The target, an IS200/IS605 family transposase from a Candidatus Woesearchaeota archaeon: MENTYLNFNHSIGTNFWHLEWCPKYRYKIFRKEKNKNFCIIALYEAAKRYEIEFKTLNVQEDHLHAVASHLHAVASLPKGMSDVKAVNLLKGFTSFLLFRLVSNFRKRYPKGYLWSQGYFSATVGFSDLEKTIDYVNNQDAHHCLVSN

The starting design, a 66-residue minibinder: MDEEDILEEEAAIVLKKIKEEMEKKGDYSFKELDKLVAKYAKNPREALQIKVAYLASGGFKEFFKR

Computed backbone of the complex, before any changes:
């Protein structure tokens, strides 16, 4: 059980955030593993572009119509970058990439708005970092999703 | 065969070469993947397709639960 790329071995920043957001509308756009993988790569590329470091990243999908796909992450932001700015940059660039990589998304989102405007954010203290990473990785728990 | 299927096939061929080089070097890190993708991909779109194919092949162990 190896979980190394999306859990960075070293924390460099002190600006840690737990972030969550979801696609616009209640579509299950990450049900197909291929599309989930596109999303993960798009997020990684956006993070690299804006010097954001994911400590962990989990793109969730649901088989039930009532629970939509959503993203969970623990990220280290560059000094001086707000959570609002980070989420806007990540949403913007990933939307740009995903519409180019996954042609079906334009059919579901013809106006080009992939992500819901809202998001969740909370600061993560350095001493709580590993617990929050474990929570986001929540490997076998089928915890009631926040987006019920 | 549509354009997405063609791009996916081409990316898989390039990925095979990349994975062989990673295995010879013994370095399976995403940093090494990025370096090799930059070397062998024809354009940015193919680079992203290769990375997606790498993830799909289990290259990112973070999501070992399939």
């Amino acid at each position: 059980m190896e979980n190394t790329y999306l859990n960075f071995n070293h924390s460099i920043g002190t600006n840690f955030w737990h972030l969550e957001w979801c696609p616009k509308y209640r579509y299950k756009i990450f049900r197909k593993e291929k599309n989930k993988n596109f999303c993960i790569i798009a997020l990684y590329e956006a993070a690299k572009r804006y010097e954001i470091e994911f400590k962990t990243l989990n793109v969730q999908e649901d088989h039930l119509h009532a629970v939509a796909s959503h993203l969970h992450a623990v990220a280290s932001l560059p000094k001086g970058m707000s959570d609002v700015k980070a989420v806007n940059l990540l949403k913007g660039f990933t939307s740009f990439l995903l519409f180019r990589l996954v042609s079906n998304f334009r059919k579901r989102y013809p106006k080009g708005y992939l992500w819901s405007q809202g998001y969740f954010s909370a600061t993560v203290g350095f001493s709580d970092l590993e617990k929050t990473i474990d929570y986001v990785n929540n490997q076998d728990a089928h915890h009631c999703l926040v987006s019920n | 065969m549509d354009e997405e299927d063609i791009l996916e096939e081409e990316a898989a061929i390039v990925l095979k070469k990349i994975k062989e080089e990673m295995e010879k070097k013994g370095d399976y890190s995403f940093k090494e993947l990025d370096k090799l993708v930059a070397k062998y991909a024809k354009n940015p779109r193919e680079a992203l397709q290769i990375k997606v194919a790498y993830l799909a092949s289990g290259g990112f162990k973070e999501f070992f639960k399939r």

The site centers on a target helix that presents oily F38, I40, I41 and Y44 among charged residues, with L101 and S103 alongside. The binder lays its third helix across this surface, flanked by the other three. Nothing here is measured in a lab: the structures and outcomes all come from computation. Each candidate mutates the best design so far, the incumbent.

## Candidate 1: D34E

Grafting D34E onto the starting design leaves its predicted grip about unchanged. In binder helix 2, D34 forms a salt bridge with target K48 while sitting near the like-charged E45. The pose shifts, but the longer glutamate keeps both the attraction and the repulsion. D34 stays.

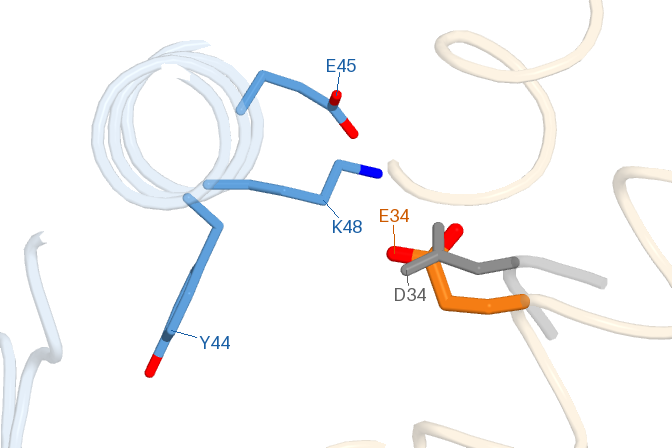
D34E beside target Y44, E45 and K48, with the old side chain gray, the new one orange and target residues blue. In every panel, a dashed line is a polar contact in that particular model; a bond that most other predictions lack is treated as absent in the text.

## Candidate 2: E4P

Against the incumbent, E4P likely loses on binding. In helix 1, E4 hydrogen-bonds to target S103, including its backbone. Proline cannot make those side-chain bonds and can distort a helix, and either could explain why no reliable pose emerges.

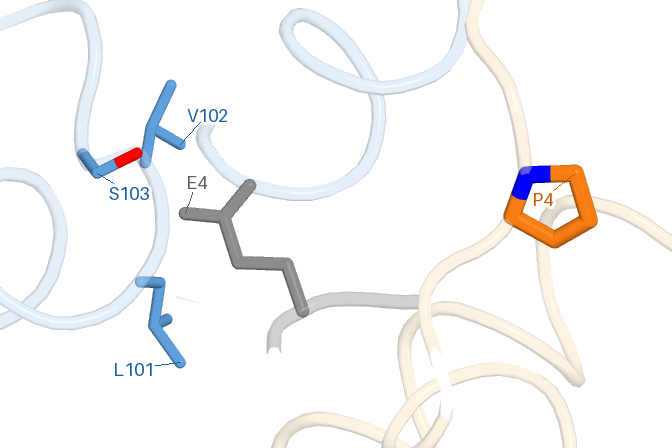
E4P, overlaid on the earlier pose, near target L101, V102 and S103.

## Candidate 3: K61Y

K61Y renders the binder less potent in the prediction, with no dependable pose. K61, in helix 4, has no lasting contact with the target, so the contacts don't explain the loss.

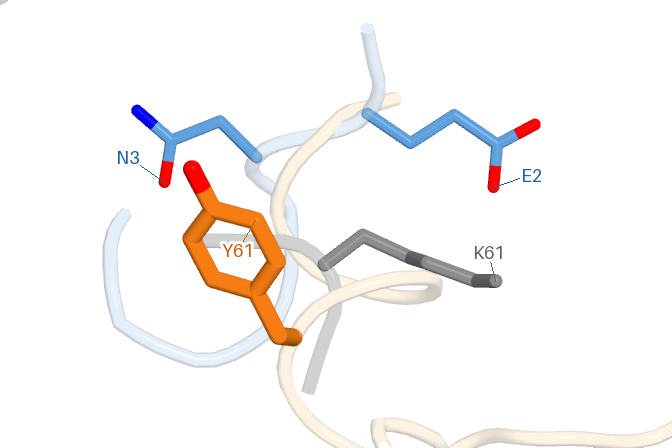
K61Y, overlaid on the earlier pose, near target E2 and N3.

## Candidate 4: D34M+L55Q+K65Y

Grafting on D34M+L55Q+K65Y loosens the predicted grip and leaves the pose uncertain. Methionine gives up the salt bridge to target K48. Glutamine puts a polar group where L55, in helix 3, rests on target N37, I40 and I41. K65 is a loop residue with no regular partner. The first two look costly, but their effects can't be separated.

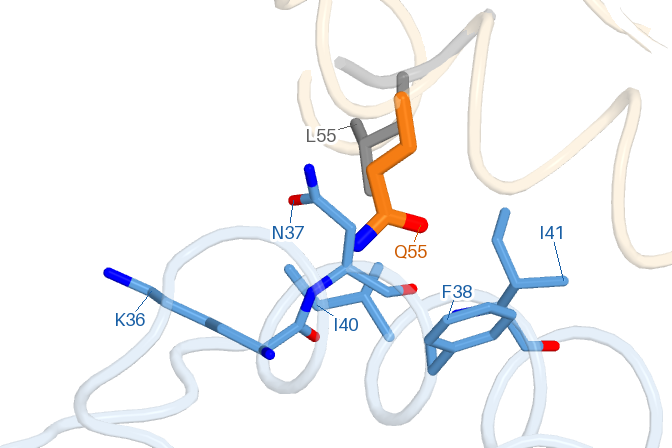
L55Q, overlaid on the earlier pose, with target K36, N37, F38, I40 and I41.

## Candidate 5: F60R

Against the incumbent, F60R likely wins on binding, by a wide margin. In helix 4, F60 lies against target I41. With arginine there, the pose shifts and a salt bridge forms to target E33. A long, positive side chain seems to suit this spot, where the oily patch meets an acid. F60R joins the incumbent.

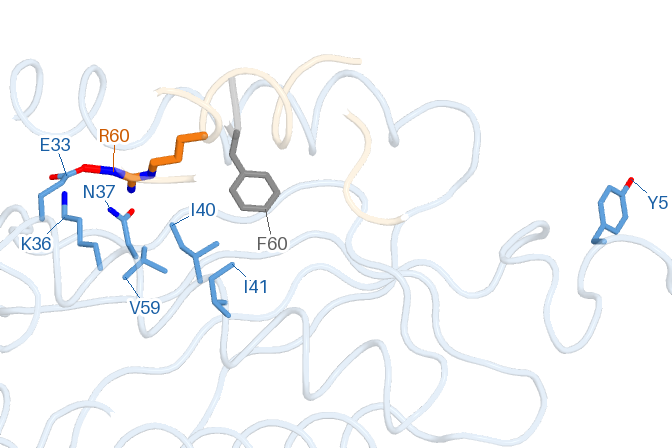
F60R among target Y5, E33, K36, N37, I40, I41 and V59.

## Candidate 6: D5I+R66K

D5I+R66K renders the binder far less potent in the model, which cannot place it confidently. Neither D5 in helix 1 nor R66 at the tail touches the target consistently, so the contacts offer no explanation.

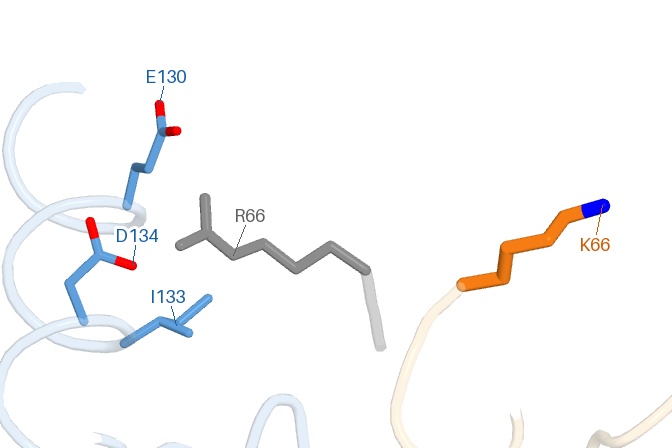
R66K, overlaid on the earlier pose, near target E130, I133 and D134.

## Candidate 7: L48G+A56V+F63L

Grafting on L48G+A56V+F63L sharply loosens the predicted grip, and no convincing pose remains. Glycine removes the helix 3 side chain that lies against target E45 and L101. Valine adds bulk where A56 grazes target N37, and leucine replaces the F63 ring, which in the incumbent rests on target Y44. Hollowing out position 48 is a plausible cause, though not an isolated one.

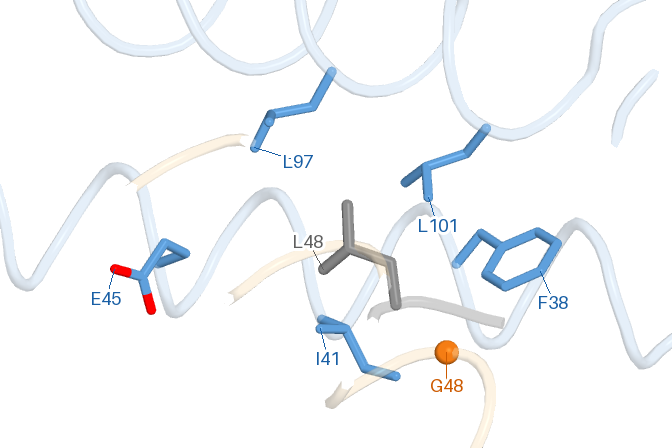
L48G with target F38, I41, E45, L97 and L101.

## Candidate 8: S29L+D34E

Against the incumbent, S29L+D34E likely loses heavily on binding, with no trustworthy pose. D34E keeps an acid facing target K48 and was neutral in the starting design. Suspicion therefore falls on S29L, though this loop serine has no stable target contact to lose.

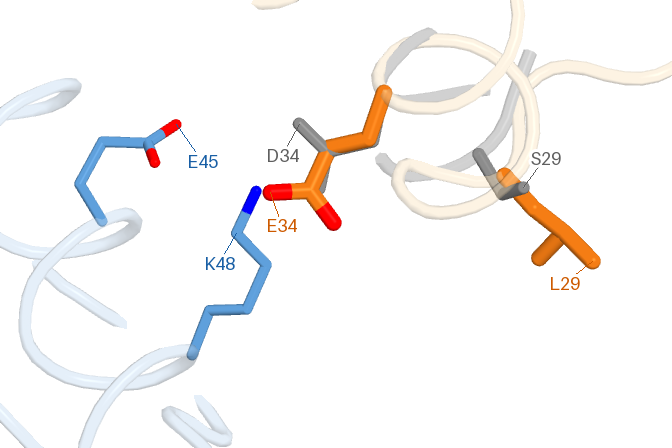
D34E and S29L, overlaid on the earlier pose, with target E45 and K48.

## Candidate 9: E4D+D34E+F63L

E4D+D34E+F63L renders the binder more potent in the prediction. D4 keeps the hydrogen bond to target S103, and L63 still rests on target Y44. E34 holds its salt bridge to target K48 and now also touches and hydrogen-bonds to Y44. Elsewhere, binder F64 gains contact with F54 on a target strand. No single mutation can take the credit, and all three carry forward.

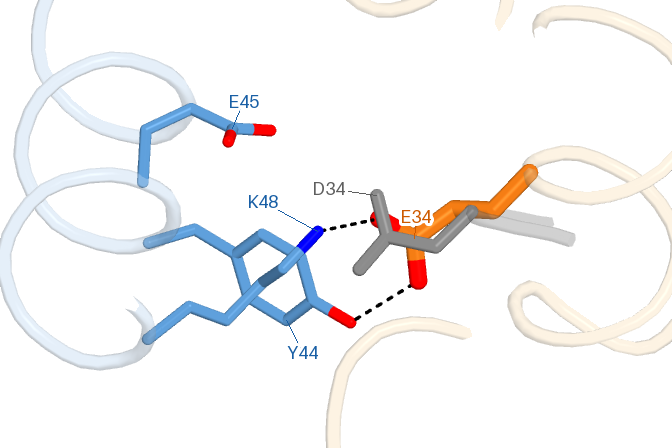
D34E with target Y44, E45 and K48.

## Candidate 10: K51L+V52I+L55F

Grafting on K51L+V52I+L55F greatly loosens the predicted grip, leaving no credible pose. All three helix 3 positions touch target I41. Leucine forfeits K51's salt bridge with target E45, while isoleucine and phenylalanine add bulk near target N37. Lost charge pairing, crowding or both may be responsible.

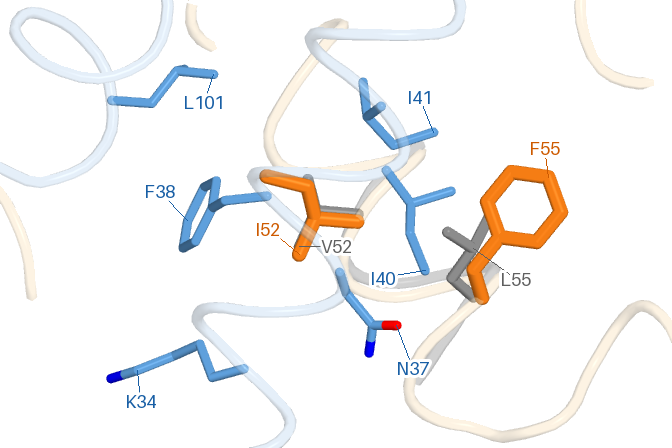
V52I and L55F, overlaid on the earlier pose, with target K34, N37, F38, I40, I41 and L101.

## Candidate 11: E9A+A56G

Against the incumbent, E9A+A56G likely wins on binding. Position 9, in helix 1, has no persistent target contact before or after, and G56 brushes target N37 just as alanine did. The contacts don't account for the gain. Both mutations are kept.

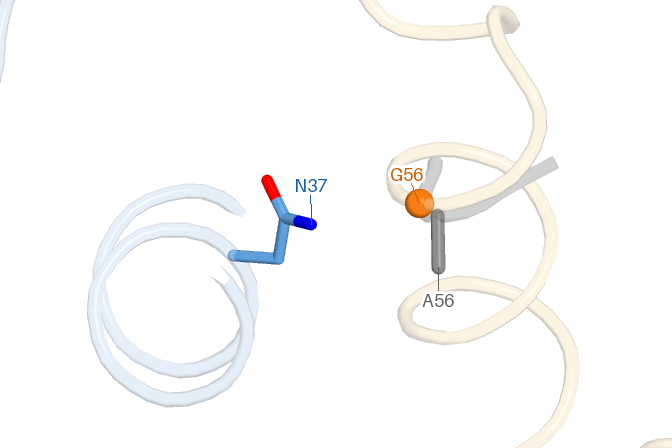
A56G beside target N37.

## Candidate 12: F30R

F30R renders the binder much less potent in the model. In helix 2, the F30 ring covers target I41 and Y44, whereas arginine finds no regular partner. The pose shifts: binder F64 moves onto those two residues, K61 hydrogen-bonds to the backbone of target L57, and E34 loses Y44. The new contacts apparently cannot replace an oily ring in this position.

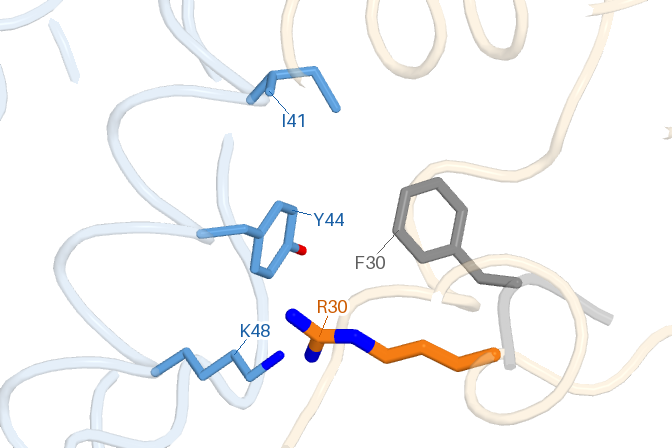
F30R with target I41, Y44 and K48.

## Candidate 13: L48W+F64Y

Grafting on L48W+F64Y markedly loosens the predicted grip. Tryptophan keeps target L101, leaves E45 and spreads onto F38, I41 and A42. Meanwhile binder Q49 loses target F38, and R60 ends up near the like-charged target K36. Y64 touches target F54, T56 and L57, as F64 did. An oversized residue at 48 is the likelier culprit, though the added hydroxyl at 64 isn't cleared.

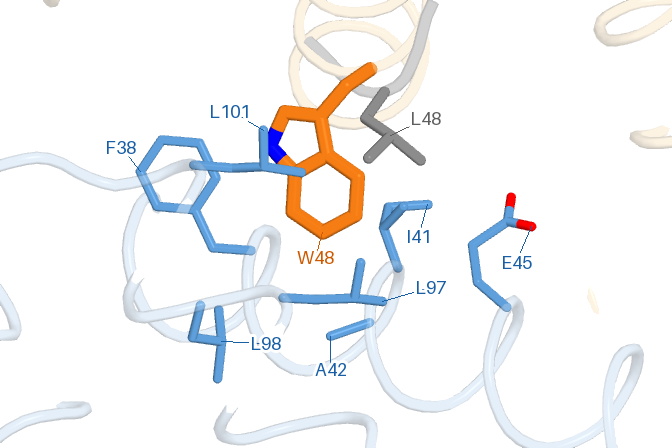
L48W with target F38, I41, A42, E45, L97, L98 and L101.

## Candidate 14: E34D

Against the incumbent, E34D likely ties on binding. Aspartate keeps the same contacts, including the hydrogen bond to target Y44 and the salt bridge to K48. This suggests that candidate 9 owed little to glutamate's extra length. E34 stays.

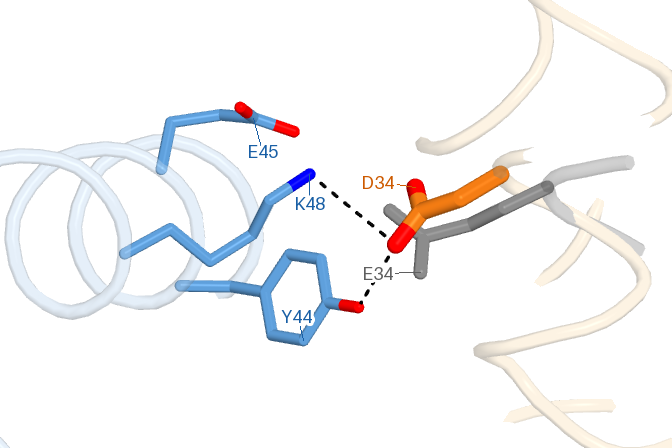
E34D with target Y44, E45 and K48.

## Candidate 15: F30I+K51M

F30I+K51M renders the binder far less potent in the prediction, with no settled pose. Isoleucine is oily but lacks the flat ring that covers target I41 and Y44. Methionine resembles lysine in shape but cannot form its salt bridge with target E45. Either loss could matter.

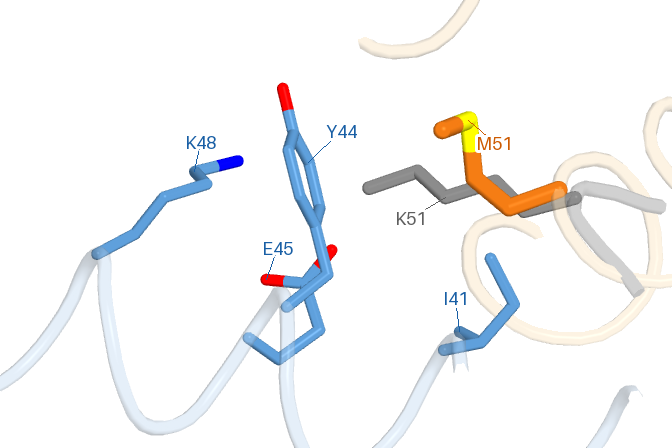
K51M, overlaid on the earlier pose, with target I41, Y44, E45 and K48.

## Candidate 16: L48R

Grafting on L48R substantially loosens the predicted grip. Leucine lies against target E45 and L101. Arginine keeps L101, reaches L97 and forms a salt bridge with E45, and some like-charge pairings nearby even disappear. That sounds favorable, but crowding a long, charged side chain against the target's leucines probably costs more than it returns.

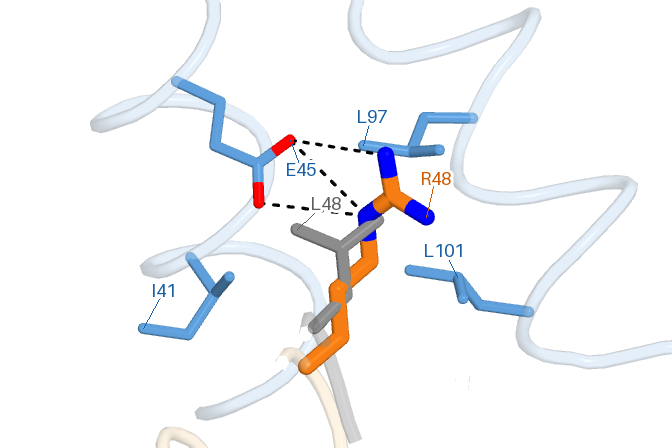
L48R with target I41, E45, L97 and L101.

## Candidate 17: L55F

Against the incumbent, L55F likely loses badly on binding. The ring touches target N37, I40 and I41, as leucine did, but binder K51 loses I41 and R60 loses I40. The extra bulk seems to push its neighbors off the target, which may also help explain candidate 10.

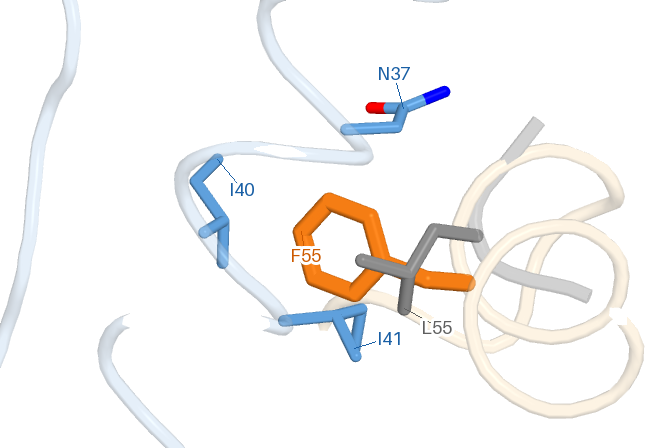
L55F with target N37, I40 and I41.

## Candidate 18: I50V

I50V renders the binder neither more nor less potent in the model. Although position 50 is in helix 3, neither side chain engages the target, so trimming one carbon plausibly matters little. I50 stays.

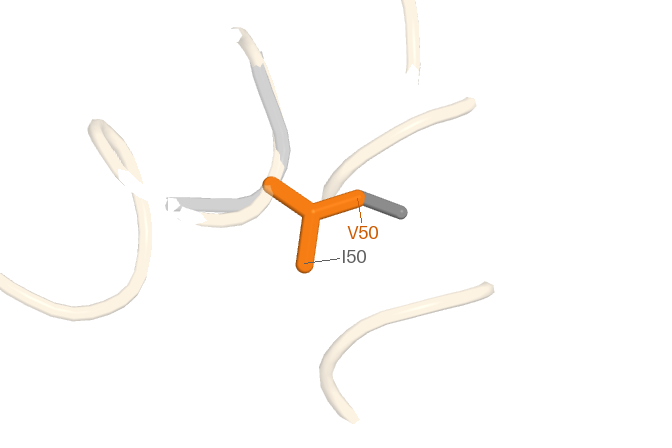
I50V, with no target residue close enough to draw.

## Candidate 19: D4I+L55P

Grafting on D4I+L55P severely loosens the predicted grip, and the pose becomes unreliable. Isoleucine cannot supply D4's hydrogen bond to target S103. Proline removes the leucine that covers target N37, I40 and I41, and may bend helix 3. Both are plausible contributors.

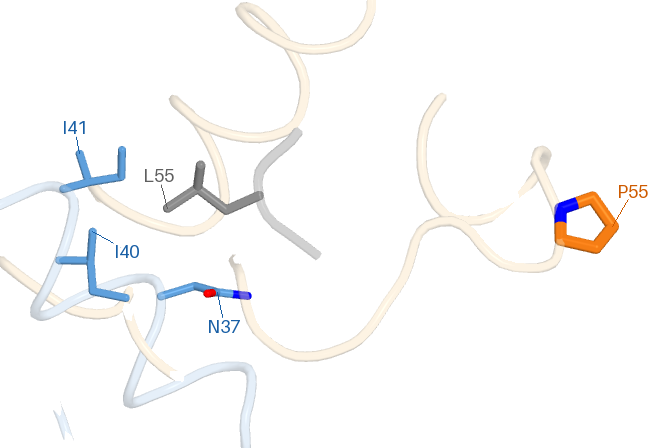
L55P, overlaid on the earlier pose, with target N37, I40 and I41.

## The final design

The best design is candidate 11, carrying E4D+E9A+D34E+A56G+F60R+F63L: MDEDDILEAEAAIVLKKIKEEMEKKGDYSFKELEKLVAKYAKNPREALQIKVAYLGSGGRKELFKR

Its modelled interface is confident, and it is predicted to bind far better than the starting design.

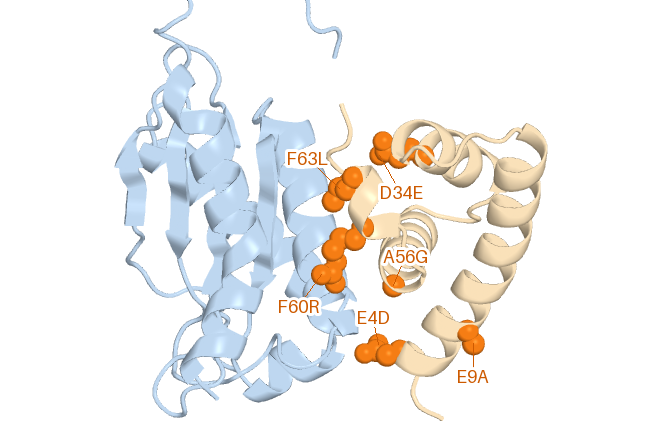
The final complex, with the target pale blue, the binder pale orange and side chains that differ from the start as orange spheres.

## What this target wants

The predictions favor a closely fitted, oily center. Binder L48, V52 and L55 cover the patch around target F38, I40, I41 and L101, while the F30 ring lies on I41 and Y44. Leucine at 63 also rests on Y44, and F64 reaches the strand at target F54, T56 and L57.

Around that center, they favor matched polar partners. The clearest is binder R60, which in the final model pairs with target E33, hydrogen-bonds to N37 and leans on I40. Position 34 takes either acid opposite target K48, and an acid at 4 bonds to target S103. Binder K51 pairs with target E45 and E8 with target K34, though neither was tested alone.

The changes to avoid, by these predictions, are arginine at 30 or 48, phenylalanine at 55 and proline at 4. Combinations that resize L48, strip the charge from K51 or otherwise replace L55 also fare poorly. Even positions without steady target contacts, such as 61, deserve checking before they are treated as free to change.